The binder, an antibody Fv, covers a surface of the C-deglycosylation enzyme beta subunit from Eubacteriales where helices and loops present a mix of aromatic and positively charged side chains. Every structure and every effect on binding described here is a computed prediction, and none is a measurement.

Target sequence: MDFQAYNKIFVCKENIQNVKVEGTVIGYEFKIKYPSYRGTFLSCIEELRFKMDGEEIAKDDIYFCLNNKQFLLDELPECFKEYWFVREKATVRVMKAGGIESGEHELNAFMKHRIPYTGYFGQYLVLDSDVTDRLTAE

Starting Fv: VH: EVQLVQSGAEVKKPGASVKVSCKASGYIDEEDLMHWVRQAPGQGLEWIGGILPVLDEAVYRRKFQGRVTMTADTSTSTVYMELSSLRSEDTAVYYCARDEDNSGLDVWGQGTLVTVSS VL: DVQVTQSPSSLSASVGDRVTITCRSSQSLLYGGGKNYLSWYLHKPGKAPQLLIYEASTRASGVPDRFSGSGSGTDFTLTISSLQPEDFATYYCMQNLFLSFTFGQGTKVEIK

Binder residues carry H: for the heavy chain or L: for the light chain, and target residues have no prefix. Numbering is sequential along each chain and follows no antibody scheme. Each design is compared with the parent sequence, the best one so far.

What does L:L97R do in CDR-L3? It is predicted to be harmful. The parent's leucine rests against R38 and Y117, and its backbone hydrogen bonds to Y37. The variant cannot be placed reliably, but a positive charge beside R38 is plausibly a poor replacement for nonpolar contact.

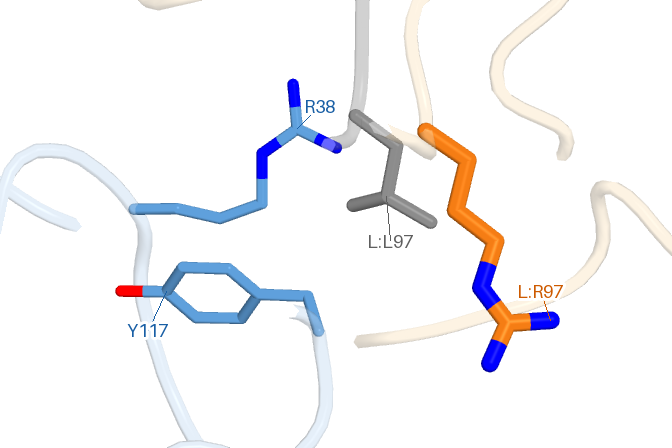
L:L97R is shown near R38 and Y117, with the old side chain gray, the new one orange and target residues blue. These views use one predicted model apiece and draw its polar contacts as dashes; the text follows the consensus of the predictions, so the two can differ.

How does the opposite charge, L:L97E, fare? Predicted binding is again weaker, with no dependable structure. Glutamate could in principle pair with R38, so the loss with either charge suggests that this position needs leucine's hydrophobic packing.

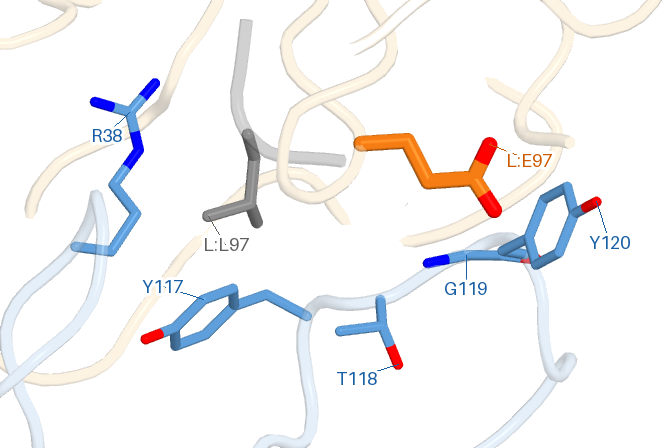
L:L97E is laid onto the parent's pose near R38, Y117 and T118.

What follows from combining H:N102P in CDR-H3 with L:G33I in CDR-L1? The pair is predicted to be neutral, and the parent sequence stays. Isoleucine packs against Y83 and F85, which glycine only grazed, but proline gives up the asparagine's contact with R38. L:Y31 also loses F41, and L:F98 loses G119. Gains and losses may cancel.

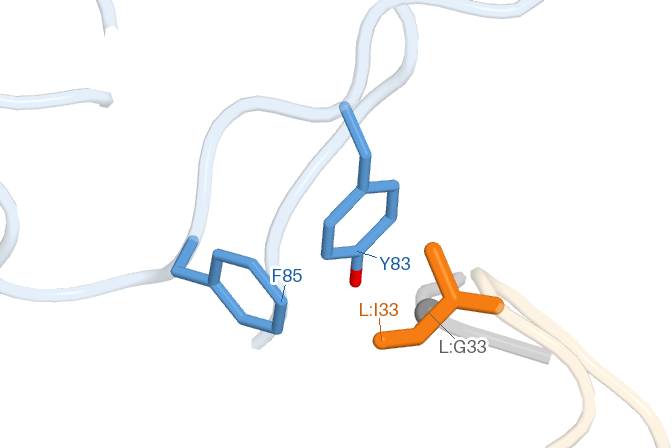
L:G33I is shown with Y83 and F85.

What about H:N102R together with L:L99E in CDR-L3? This design is disfavored by the calculation, and its placement is uncertain. In the parent, H:N102 touches R38, while L:L99 lies against M1 and Y37. Either a like charge near R38 or a carboxylate on a largely nonpolar patch could be responsible.

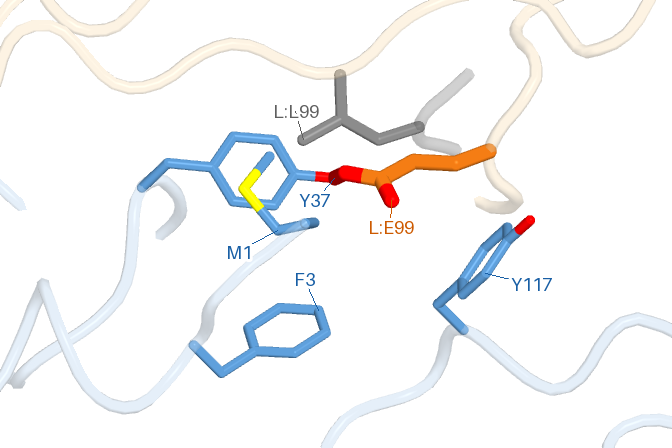
L:L99E is shown with M1, F3, Y37 and Y117.

How does the interface respond to H:L52I in CDR-H2 with L:Y31K in CDR-L1? The modelled interface deteriorates sharply, and no clear binding mode emerges. The parent's H:L52 contacts Y6, and its L:Y31 spans F41, Y83, P116 and Y117. Lysine lacks a flat face to offer those rings, making it the likelier cause, although the altered branching of H:I52 may contribute.

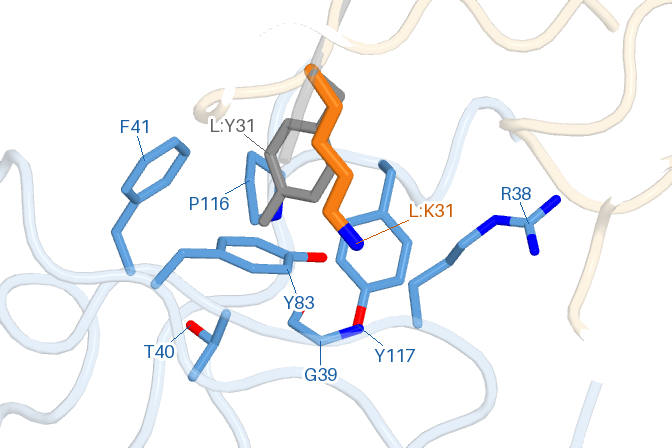
L:Y31K is laid onto the parent's pose among F41, Y83, P116 and Y117.

What if L:Y31W is paired with H:D32N in CDR-H1? The combination is predicted to be deleterious. Asparagine removes the charge behind the salt bridge from H:D32 to R87, while tryptophan stays aromatic but may be too bulky for the tyrosine's niche. The new geometry is unreliable, and the two effects cannot be separated.

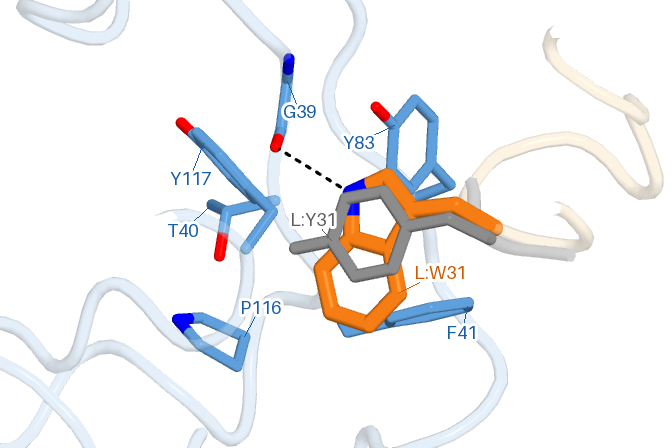
L:Y31W is shown with F41, Y83, P116 and Y117.

What is the effect of H:E57W in CDR-H2 with L:F98M in CDR-L3? Predicted binding is stronger, and this design becomes the parent sequence. The glutamate formed a salt bridge with K8 but also sat near the negative D2. Tryptophan hydrogen bonds to the backbone of D2 and lies against A5 and Y6. Methionine keeps the phenylalanine's contact with Y117 while releasing T118 and G119.

Elsewhere, H:L33 and H:N102 now reach Y37 and H:D101 forms a salt bridge with R87, though L:L97 loses its backbone hydrogen bond to Y37. Relief of repulsion and a closer heavy-chain fit may explain the gain, but neither substitution can be credited alone.

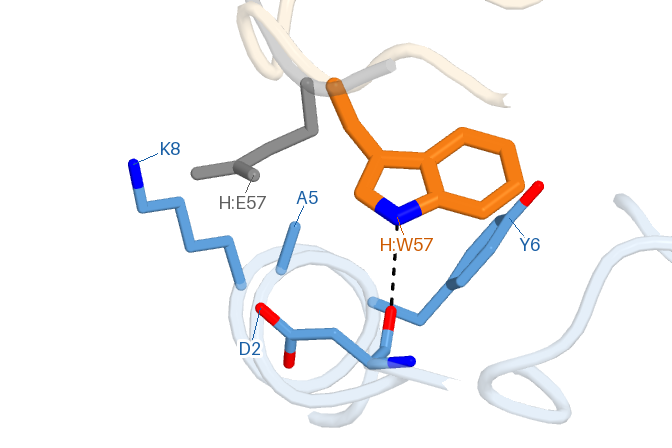
H:E57W is shown with D2, A5, Y6 and K8.

How do the neighbouring substitutions L:M98L and L:L99W compare with this parent? They are strongly disfavored by the calculation, which finds no convincing arrangement. In the parent, L:M98 meets Y117 and L:L99 meets Y37. Both replacements are hydrophobic, so shape is the likely problem: tryptophan may crowd Y37, or branched leucine may fit less well than flexible methionine.

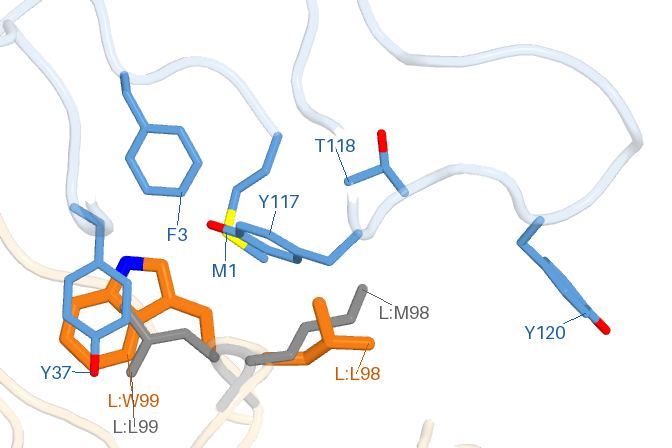
L:M98L and L:L99W are shown with M1, F3, Y37 and Y117.

What happens with H:D99W in CDR-H3 and L:G32V in CDR-L1? Predicted binding is much weaker. The parent's aspartate hydrogen bonds to Y37, and its glycine just brushes F41, Y83 and F85. Without a trustworthy model the cause is an inference: tryptophan trades a small polar partner of Y37 for a large ring, and valine may lack room or distort the loop.

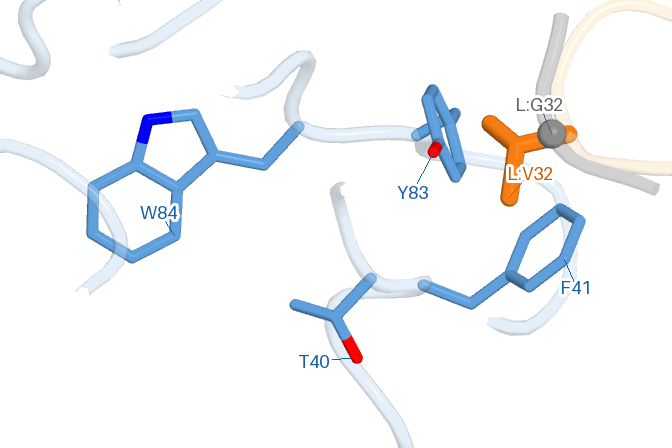
L:G32V is laid onto the parent's pose near T40, F41, Y83 and W84.

What comes of L:K35M in CDR-L1 with L:N96R in CDR-L3? The pair is predicted to be very harmful, and the new contacts are unresolved. L:K35 makes only glancing contact with F85, whereas L:N96 makes a backbone hydrogen bond to R38. Arginine could keep a backbone bond, but its length and charge so near R38 may push the loop away.

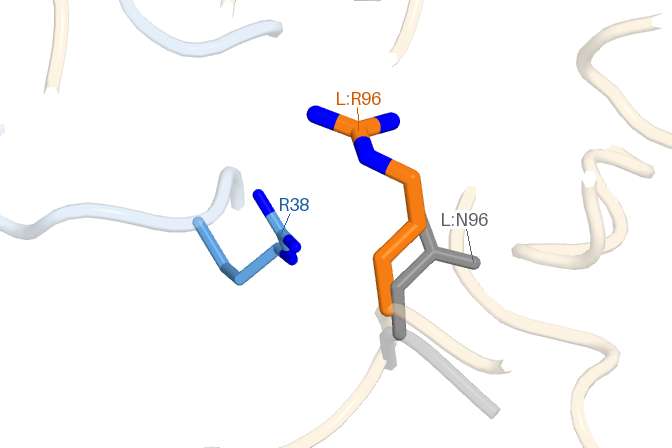
L:N96R is shown with R38.

How does L:N96S fare alongside L:L97R? The modelled interface deteriorates greatly, leaving no well-defined complex. In the current parent both positions make backbone hydrogen bonds to R38, and the leucine also touches Y117. L:L97R was already unfavorable alone. Serine may add to the cost, but the parent has changed since then, so its share is unclear.

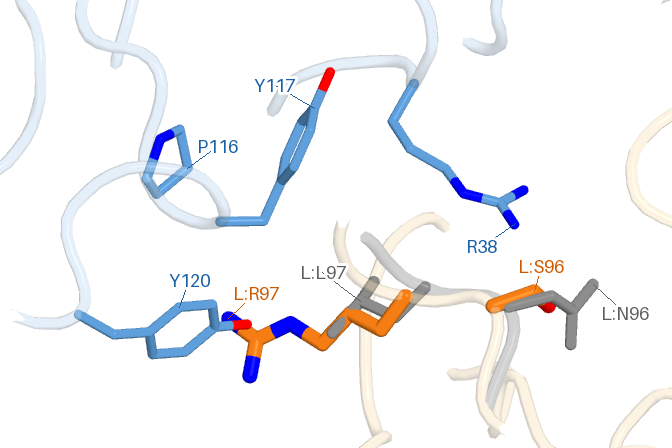
L:N96S and L:L97R are laid onto the parent's pose near R38, P116 and Y117.

What results when H:L55V in CDR-H2 accompanies L:G33I? Predicted binding is much stronger, and both substitutions pass into the parent sequence. Isoleucine again settles against Y83 and F85, where glycine offered almost nothing. Valine keeps only K8 from the leucine's contacts with A5, Y6, K8 and I9. H:D99 gains packing against Y37, while the H:E31 salt bridge to R87 and the H:W57 hydrogen bond to D2 disappear.

Covering aromatic rings with isoleucine is an attractive explanation, yet L:G33I gave no net gain with H:N102P. Proline may have masked a benefit there, or valine and the newer parent may matter here. The contacts alone do not explain the size of the change.

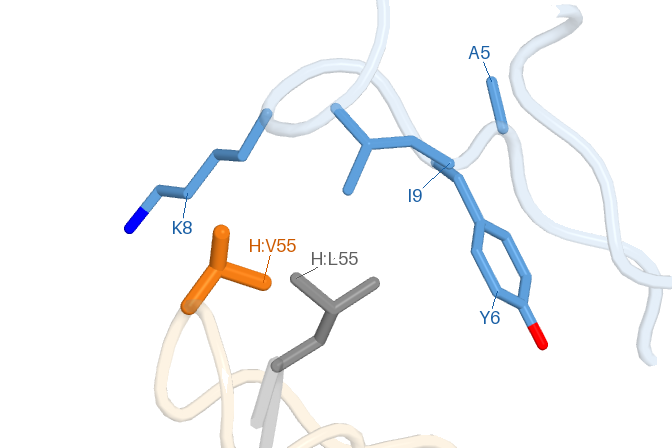
H:L55V is shown with A5, Y6, K8 and I9.

What does L:L99R do on its own? It is predicted to be highly deleterious, and the Fv has no settled position. The parent's leucine leans on Y37. Designs carrying glutamate or tryptophan here also lost ground, albeit with second substitutions, which suggests a preference for a medium-sized nonpolar side chain.

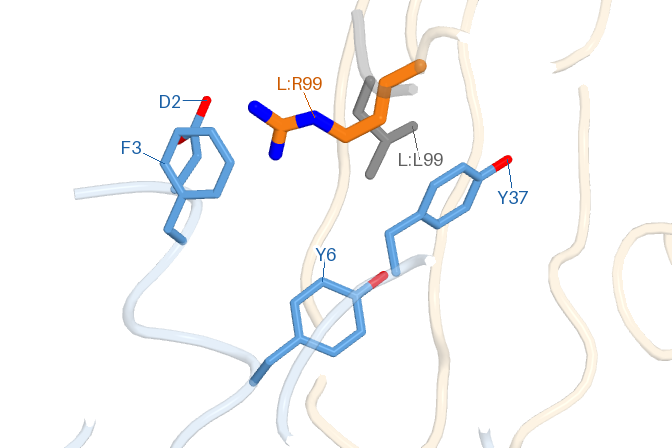
L:L99R is shown with D2, F3, Y6 and Y37.

What does H:W57T do on its own? It is predicted to be beneficial and is kept. In this parent, tryptophan lies against Q4 and Y6 and no longer bonds to D2, whereas threonine sits against A5. The large ring is evidently dispensable. A small, uncharged residue may fit the helix more easily while still avoiding glutamate's repulsion from D2.

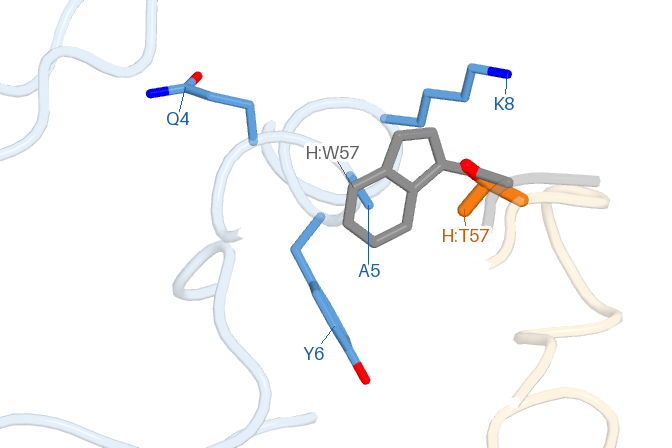
H:W57T is shown with Q4, A5, Y6 and K8.

This last design is the best overall. It differs from the start by H:L55V, H:E57T, L:G33I and L:F98M, its predicted binding is far stronger, and its interface is modelled with confidence.

Final Fv: VH: EVQLVQSGAEVKKPGASVKVSCKASGYIDEEDLMHWVRQAPGQGLEWIGGILPVVDTAVYRRKFQGRVTMTADTSTSTVYMELSSLRSEDTAVYYCARDEDNSGLDVWGQGTLVTVSS VL: DVQVTQSPSSLSASVGDRVTITCRSSQSLLYGIGKNYLSWYLHKPGKAPQLLIYEASTRASGVPDRFSGSGSGTDFTLTISSLQPEDFATYYCMQNLMLSFTFGQGTKVEIK

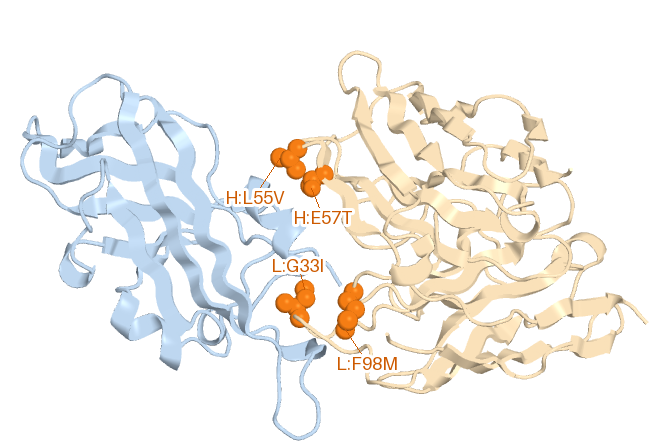
The final complex is shown with the target pale blue, the binder pale orange and the side chains that differ from the start as orange spheres.

The predictions favor a binder that closely surrounds the target's Y37 and R38. L:L99, L:F101 and H:L33 give Y37 nonpolar neighbours, H:D99 and H:N102 supply hydrogen bonds, and L:N96 and L:L97 hold R38 through backbone bonds. Acidic residues suit the basic patch, with H:D29, H:D32 and H:D101 facing R87 and H:E31 facing K33. The rings of Y83, F85 and Y117 are best met by aromatic L:Y31 and hydrophobic L:I33, L:L97 and L:M98. Along the N-terminal helix, the favored design keeps H:L52 against Y6 and uses the compact, uncharged H:V55 and H:T57.

The clearest thing to avoid is charge at L:L97 or L:L99, where single substitutions weaken predicted binding. On the less direct evidence of paired substitutions, the predictions also disfavor arginine beside R38, tryptophan beside Y37, replacing L:Y31 and neutralizing H:D32.